Substitutions in an antibody Fv against Escherichia coli YecH

Target, the uncharacterized protein YecH: MDSIHGHEVLNMMIESGEQYTHASLEAAIKARFGEQARFHTCSAEGMTAGELVAFLAAKGKFIPSKDGFSTDQSKICRH

Starting Fv, with heavy (HC) and light (LC) chains each numbered sequentially: VH: QVQLVQSGAEVKKPGSSVKVSCKASGGTFSSYNFHWVRQAPGQGLEWIGRINANNGRINYNQKFKGRATITADKSTSTAYMELSSLRSEDTAVYYCARSIIPPTPVLPYWGQGTLVTVSS VL: QIQLTQSPSSLSASVGDRVTITCSASSSVSSIYWYQQKPGKAPKAWIYYTSNLQSGVPSRFSGSGSGTDYTLTISSLQPEDFATYYCQQASSYPRTFGGGTKVEIK

Modelled complex:
């Protein structure tokens, strides 16, 4: 399986309309893309689901709320 | 076995309100999102909104904001949609549909539909 | 909101024909979801994430596309395939559907 771009995870979050924790997002990523999937972004590659979640959080891609976090299209790098 | 059973057809006058119910069986009610979609006679599908039955979070189509109220009752496993200030153009079949809370945006399970007719 | 334009709005075809239905989005979407609806019945989920067939959907159906342009293809039309097909996007709120493509027997 080819490496999956991190924006696919952001799109998944937007489409679901759900609020996530780190744990629930990691579980959703594994359910959607497979437990052995690897992820990349413009600046990082070879990440597991858990590493990707941490990376996206560090890049400010999540919008916090009382019940967890979400994202929106403004957080997706179009280029 | 999944079933979504909706309340019966309604005939309403302009300016009134209607509340459609959607009783769910099969699976744990709080594991799902419930969506409301309508279809005017001979027309396509229009999304009204959804509720997360676990935490009560709701998203509305802005077109219906202020007129639509979506709720869920865990104790009866029933989702509701109320539409106020009815007009003739609100005549449609109203569907509830269910998706699982880990995110699948597809709607694999639909109720049978509820015809709401608005006429004077 | 994102508008979805389906083409054609209706078509007539014979059993065994190859049928292609298009769905064009007014701005880029991440995926398209397809539904089949027969008269008097609720829509059925048919294709999700652009190309994945729902359980029970025959392999003669396929979906493809990216960005703004998506298709549903039936490789060899069968009598049970006569229905209206709708595309749907979930990349932004409100969630929107295409206007439908009615597939009729010739």
């Amino acid at each position: 399986m080819d490496s999956i771009h991190g924006h696919e995870v952001l799109n998944m979050m937007i489409e679901s309309g759900e609020q996530y924790t780190h744990a629930s997002l990691e579980a959703a990523i594994k359910a959607r893309f497979g437990e052995q999937a690897r992820f990349h972004t413009c600046s990082a590659e070879g990440m597991t689901a858990g590493e990707l979640v941490a990376f996206l959080a560090a890049k400010g891609k999540f919008i916090p709320s009382k019940d967890g976090f979400s994202t929106d299209q403004s957080k997706i790098c179009r280029h | 076995q999944v079933q979504l059973v909706q309340s019966g057809a309604e005939v309403k006058k302009p300016g009134s309100s209607v509340k459609v119910s959607c009783k769910a069986s099969g699976g744990t009610f709080s594991s799902y999102n419930f969506h409301w979609v309508r279809q005017a006679p001979g027309q396509g599908l229009e999304w009204i909104g959804r509720i997360n039955a676990n935490n009560g979070r709701i998203n509305y189509n802005q077109k219906f904001k202020g007129r639509a109220t979506i709720t869920a009752d865990k104790s009866t496993s029933t989702a509701y949609m109320e539409l106020s200030s009815l007009r003739s153009e609100d005549t449609a079949v109203y569907y509830c549909a269910r998706s699982i809370i880990p995110p699948t945006p597809v709607l694999p399970y639909w109720g049978q539909g509820t015809l709401v007719t608005v006429s004077s | 909101q994102i508008q979805l334009t389906q083409s054609p709005s209706s078509l007539s075809a014979s059993v065994g024909d190859r049928v292609t239905i298009t769905c064009s989005a007014s701005s880029s979407v991440s995926s398209i979801y397809w539904y089949q609806q027969k008269p008097g019945k609720a829509p059925k989920a048919w294709i999700y994430y652009t190309s994945n067939l729902q359980s029970g959907v025959p392999s003669r159906f396929s979906g493809s596309g990216s960005g703004t342009d998506y298709t549903l293809t039936i490789s060899s039309l069968q009598p049970e395939d006569f229905a209206t097909y709708y595309c749907q996007q979930a990349s932004s709120y409100p969630r929107t559907f295409g206007g439908g493509t009615k597939v009729e027997i010739k």

All structures and binding changes here are computed predictions of each variant's interface, not measurements.

1. The first variant is HC p.Pro102His, in CDR-H3. The starting Fv cannot be placed reliably on YecH, so the proline has no assignable partners. The calculation sees little difference, and the starting design remains the parent. Placement is still uncertain with histidine.

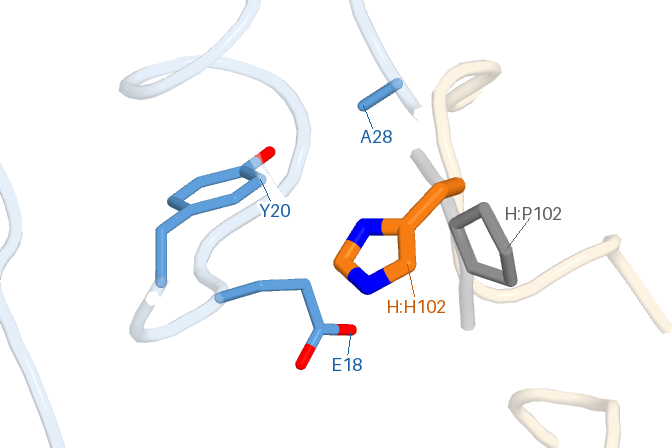
HC p.Pro102His, with the old side chain in gray, the new one in orange, and target Glu18, Tyr20 and Ala28 in blue. These views use one predicted model apiece and draw its polar contacts as dashes; the discussion ignores those that don't recur across predictions.

2. HC p.Pro103Val replaces the neighboring proline, whose contacts are also unknown. The prediction is just as poor, and the substitution is dropped. Freeing the backbone here does not by itself define a binding mode.

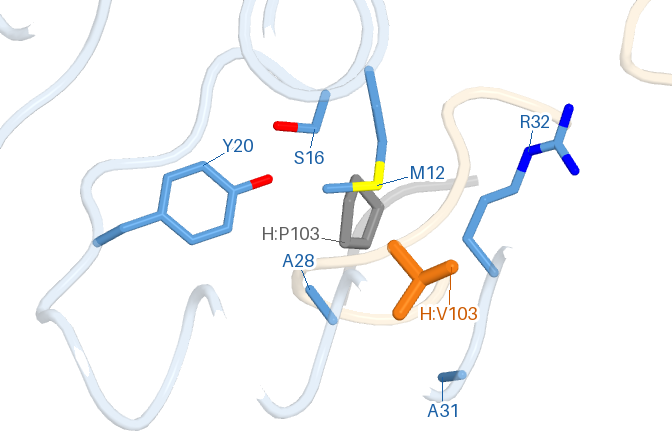
HC p.Pro103Val with target Met12, Ala28, Ala31 and Arg32.

3. HC p.Arg57Ile + HC p.Pro103Tyr + LC p.Ala90Val + LC p.Arg95Trp alters CDR-H2, H3 and L3, again without known contacts. The set is expected to do no better than the parent. Added hydrophobic bulk leaves the docking unresolved.

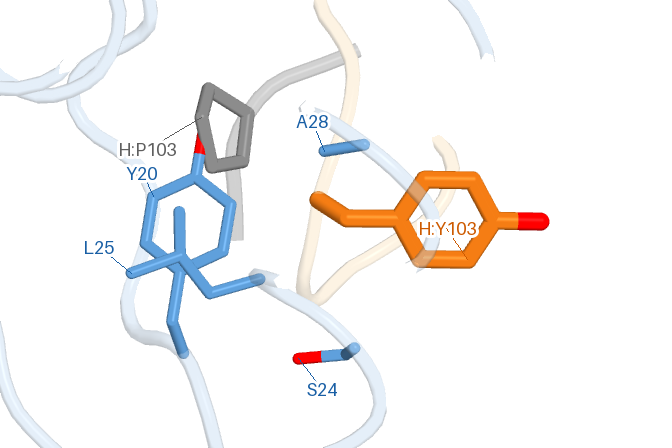
HC p.Pro103Tyr with target Tyr20, Ser24, Leu25 and Ala28, the parent superimposed on the new pose.

4. HC p.Asn33Ser + HC p.Pro102His combines the histidine with a smaller CDR-H1 residue. Neither original residue has a defined partner. The calculation rates the pair as poorly as the parent, and no dependable pose emerges.

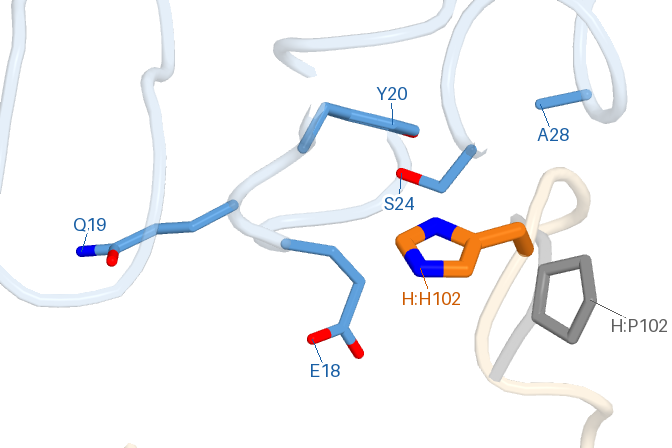
HC p.Pro102His with target Glu18, Gln19, Tyr20, Ser24 and Ala28.

5. HC p.Asn33Ser + HC p.Pro102His + LC p.Ile32Met + LC p.Tyr93Phe repeats that pair on the same unplaced parent, with additions in CDR-L1 and L3. This combination is favored by the calculation and becomes the parent. A pose now appears: HC His102 lies against target Glu18, Tyr20 and Ala28 and hydrogen-bonds to Tyr20, while LC Phe93 covers target Gly17. HC Ser33 and LC Met32 make no consistent contact. Comparison with variant 4 shows that at least one LC substitution matters. Phenylalanine may suit the exposed backbone at a glycine, but its effect is not isolated.

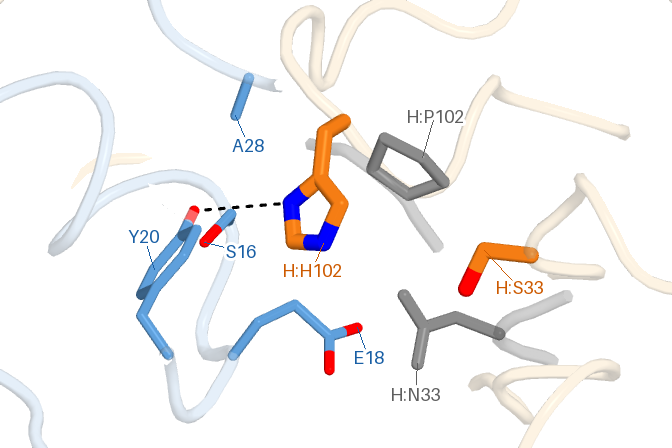
HC p.Pro102His + HC p.Asn33Ser with target Ser16, Glu18, Tyr20 and Ala28.

6. HC p.Ile100Pro + HC p.Pro103Val moves a proline within CDR-H3. Ile100 has no regular partner, whereas Pro103 rests on target Met12, Ala31 and Arg32. The pair is expected to help and is carried forward. Neither new residue touches YecH consistently, and HC His102 leaves target Ala28, although LC Tyr33 gains packing on target Glu15. The contacts do not readily explain the gain, which may come from loop shape.

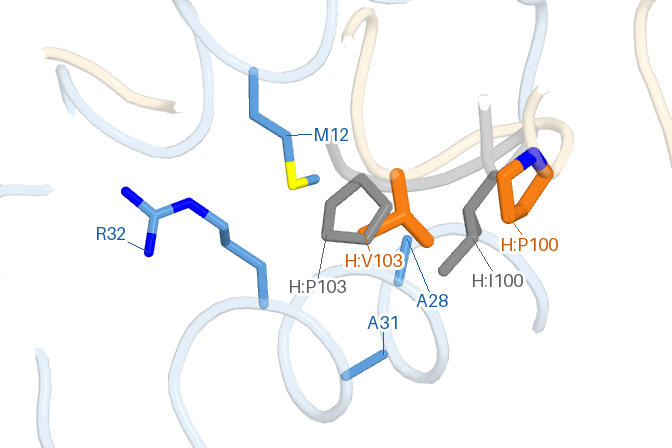
HC p.Pro103Val + HC p.Ile100Pro with target Met12, Ala28, Ala31 and Arg32.

7. Next comes HC p.Arg50Ser + HC p.Arg57Gln + HC p.Val103Ala + LC p.Ser31Asn. In the parent, HC Arg50 forms a salt bridge with target Glu18 and hydrogen-bonds to the Gly17 backbone. HC Arg57 leans on target Gln19, HC Val103 is unengaged, and LC Ser31 grazes target Glu15. The predicted effect is about neutral, so the parent stays. HC Ser50 loses both interactions, but HC Gln57 takes over the Gly17 bond and HC Ser33 reaches Glu18. LC Asn31 makes a backbone hydrogen bond to Glu15, while LC Ser30 switches from Glu15 to target Asn11. These replacements plausibly offset the losses.

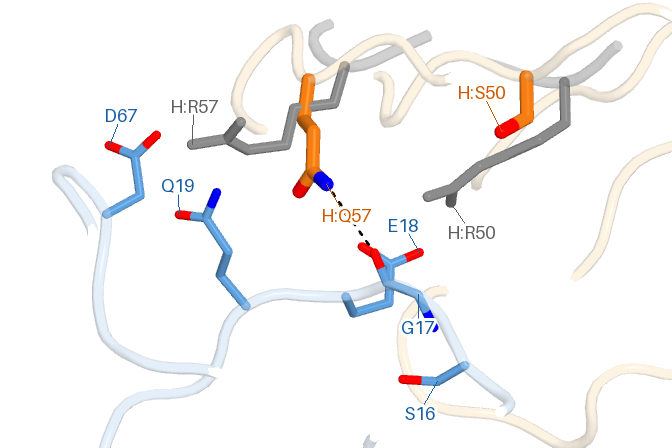
HC p.Arg57Gln + HC p.Arg50Ser with target Gly17, Glu18 and Gln19.

8. HC p.Arg50Asn + HC p.Pro105Arg replaces the arginine holding target Gly17 and Glu18, and a CDR-H3 proline lying against target Glu15. The calculation strongly disfavors it, and the pose becomes unreliable. An uncompensated salt bridge loss or a bulky arginine in the proline's place could be responsible.

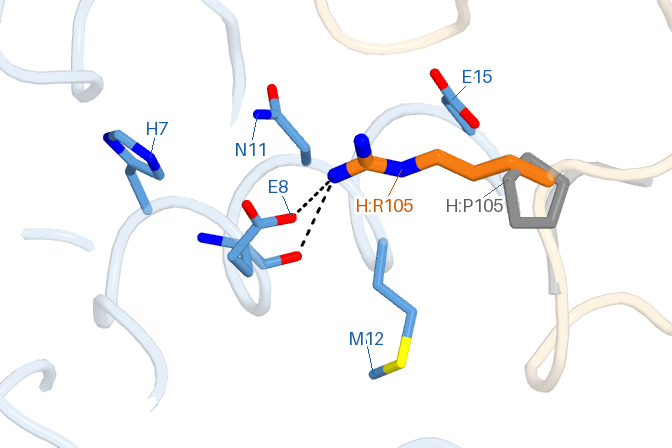
HC p.Pro105Arg with target Glu8, Asn11, Met12 and Glu15, the parent superimposed on the new pose.

9. HC p.His102Phe + LC p.Arg95Asn changes the ring touching target Glu18 and Tyr20, and the arginine bonded to the target Glu15 backbone. Together they are expected to hurt slightly. HC Phe102 adds target Ser24, Ala28 and a backbone hydrogen bond to Tyr20, and other HC contacts form. However, LC Asn95 and LC Tyr33 both let go of Glu15, which may outweigh those gains.

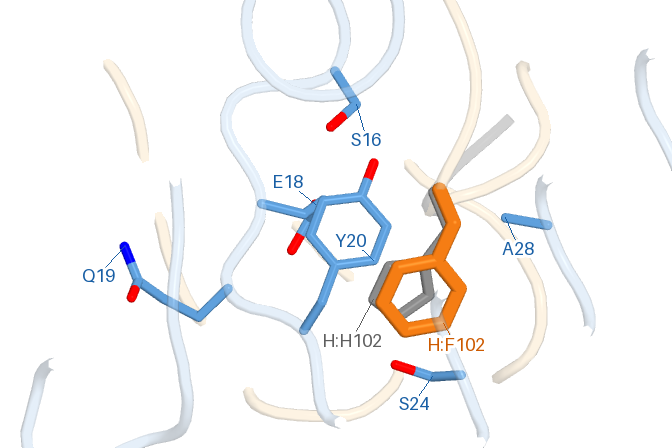
HC p.His102Phe with target Glu18, Tyr20, Ser24 and Ala28.

10. LC p.Tyr49Asp replaces a CDR-L2 ring that lies against target Arg32. It is disfavored by the calculation, and the Fv no longer docks convincingly. Although aspartate offers the complementary charge, it probably lacks the reach and flat surface that tyrosine presents to arginine.

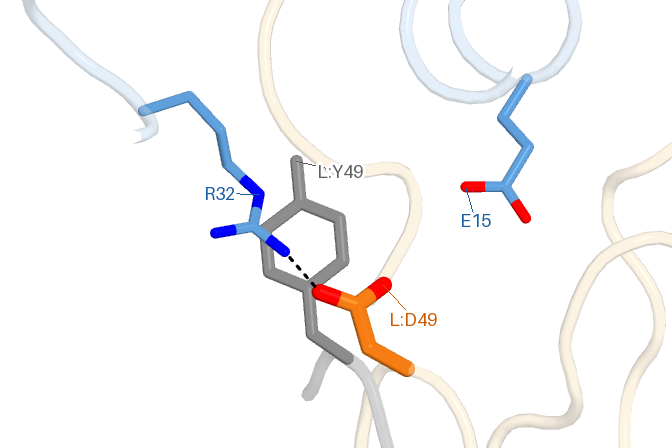
LC p.Tyr49Asp with target Glu15 and Arg32.

11. LC p.Arg95His alters only the CDR-L3 donor to the target Glu15 backbone. This is expected to hurt. Histidine merely brushes Glu15, and new contacts elsewhere with target Glu18 and Arg32 do not compensate. Reaching that carbonyl seems to take a long side chain, consistent with asparagine's lost contact in variant 9.

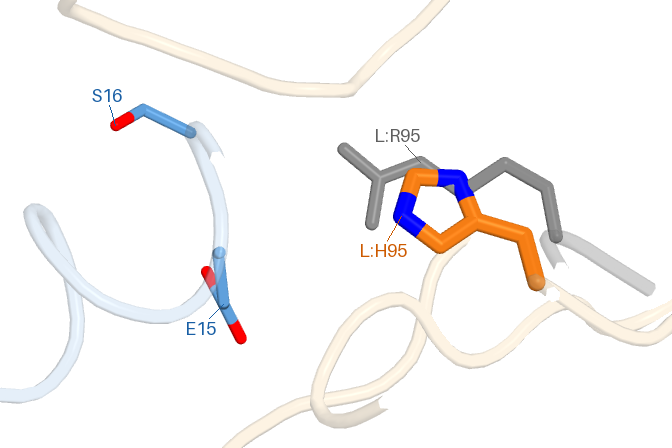
LC p.Arg95His with target Glu15 and Ser16.

12. HC p.Arg50His + HC p.Asn52Lys + HC p.Arg57Trp + HC p.Val103Met mainly reworks CDR-H2. There Arg50 holds target Gly17 and Glu18, Asn52 hydrogen-bonds to Glu18, and Arg57 touches Gln19; HC Val103 has no regular partner. The variant is heavily disfavored by the calculation and has no trustworthy pose. Disruption of the polar network around Glu18 is a likely cause, though no single substitution can be blamed.

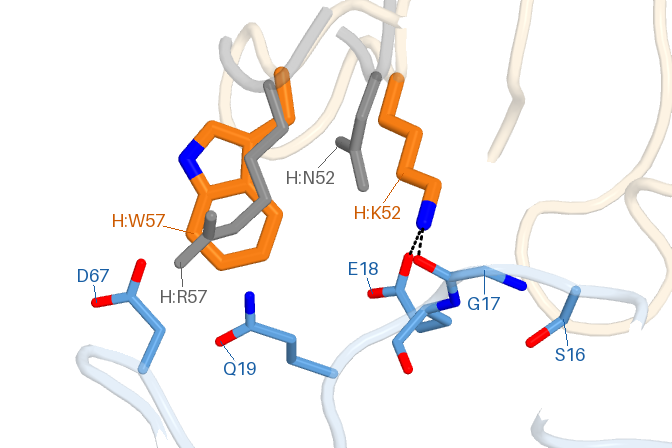
HC p.Arg57Trp + HC p.Asn52Lys with target Gly17, Glu18, Gln19 and Asp67.

13. HC p.His102Tyr enlarges the ring beside target Glu18 and Tyr20. The calculation slightly favors it, making it the new parent. Tyrosine keeps both partners, reaches target Ser24 and makes a backbone hydrogen bond to Tyr20. Target Arg32 also gains packing from HC Val103 and a hydrogen bond from LC Tyr49. The larger ring may seat CDR-H3 better, which suggests that variant 9 suffers from its LC substitution.

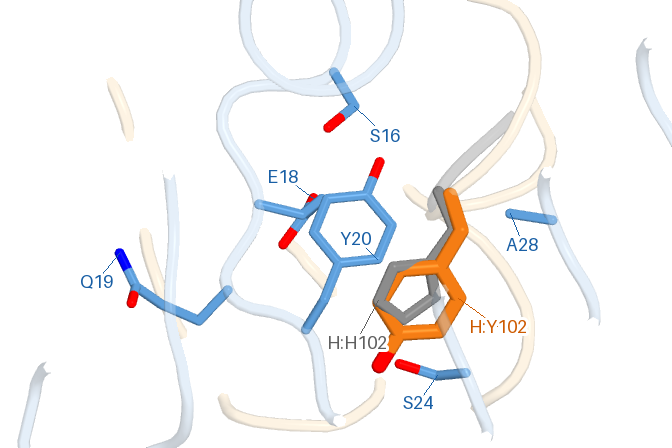
HC p.His102Tyr with target Glu18, Tyr20 and Ser24.

14. HC p.Val103Gly removes a side chain that now rests on target Ala28 and Arg32. It is expected to hurt. Glycine makes no lasting contact, HC Tyr102 trades its bond to target Tyr20 for one to the Gln19 backbone, and LC Tyr49 loses its bond to Arg32. Valine probably both covers the helix and restrains the loop.

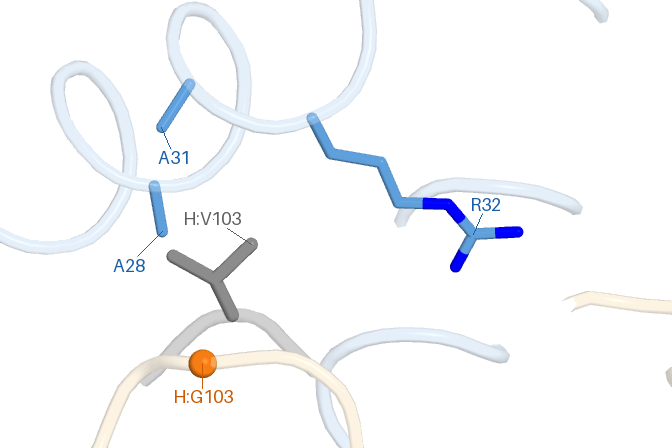
HC p.Val103Gly with target Ala28, Ala31 and Arg32.

15. HC p.Tyr102Pro restores the starting residue where tyrosine meets target Glu18, Tyr20 and Ser24. The reversion is expected to hurt badly. Proline retains those contacts, but HC Val103 leaves target Ala28 and Arg32, and HC Pro105 leaves target Glu15. New hydrogen bonds from HC Asn55 to target Asp67 and from LC Ser91 to Glu15 do not make up for this. Proline's constrained backbone may pull its neighbors out of position.

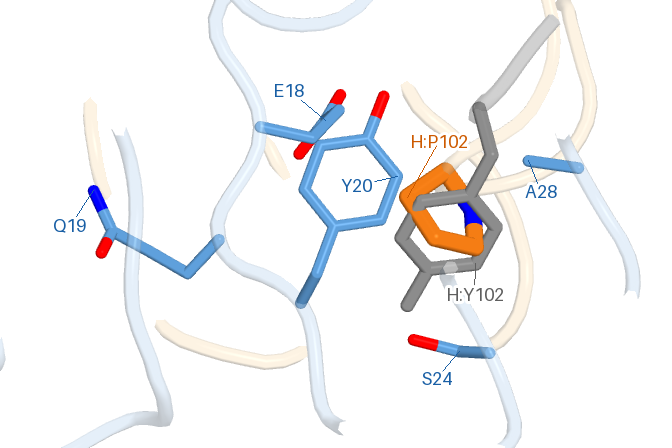
HC p.Tyr102Pro with target Glu18, Tyr20, Ser24 and Ala28.

16. HC p.Arg50Lys changes the cation that pairs with target Glu18 and bonds to the Gly17 backbone. It is favored by the calculation and kept. Lysine preserves the salt bridge and shifts the hydrogen bond to the target Ser16 backbone, while HC Asn52 gains packing on Glu18. The slimmer side chain may let CDR-H2 fit this target loop more closely.

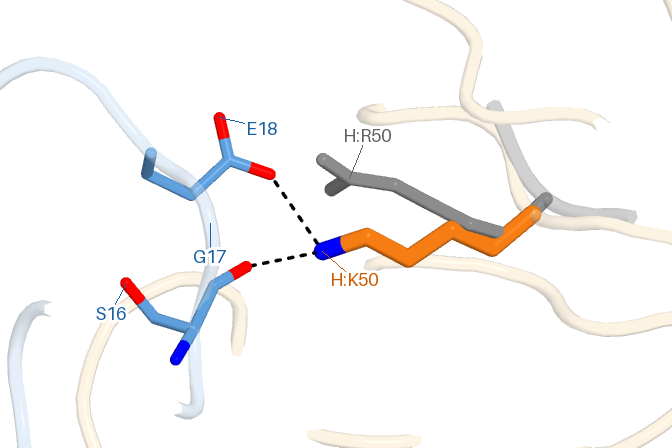
HC p.Arg50Lys with target Ser16, Gly17 and Glu18.

The best design overall is variant 16: VH: QVQLVQSGAEVKKPGSSVKVSCKASGGTFSSYSFHWVRQAPGQGLEWIGKINANNGRINYNQKFKGRATITADKSTSTAYMELSSLRSEDTAVYYCARSPIYVTPVLPYWGQGTLVTVSS VL: QIQLTQSPSSLSASVGDRVTITCSASSSVSSMYWYQQKPGKAPKAWIYYTSNLQSGVPSRFSGSGSGTDYTLTISSLQPEDFATYYCQQASSFPRTFGGGTKVEIK

It carries HC p.Asn33Ser + HC p.Arg50Lys + HC p.Ile100Pro + HC p.Pro102Tyr + HC p.Pro103Val + LC p.Ile32Met + LC p.Tyr93Phe. The calculation favors it far above the starting Fv, with moderate confidence in the interface.

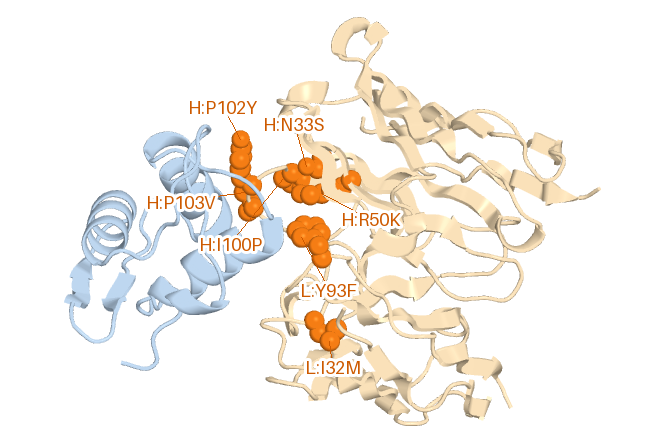
The final complex, with YecH in pale blue, the Fv in pale orange and side chains that differ from the start as orange spheres.

The predictions favor a binder that surrounds YecH from Glu15 to Tyr20 and also covers helical Ala28 and Arg32. Target Glu18 and the adjacent backbone suit cations and hydrogen-bond donors, supplied in the final design by HC Lys50, Asn52 and Arg57, although neutral donors can apparently stand in. Target Glu15 suits a long donor to its backbone at LC Arg95, hydrogen bonds from LC Ser30 and Tyr33, and packing from HC Pro105. Elsewhere the preferred design has HC Tyr102 against target Tyr20, HC Val103 on the helix, LC Tyr49 against target Arg32, and LC Phe93 over target Ser16 and Gly17.

The predictions argue against proline at HC 102, glycine at HC 103, aspartate at LC 49 and shorter side chains at LC 95. Less certainly, because those substitutions come in groups, they also argue against removing the partners of target Glu18 without replacing them.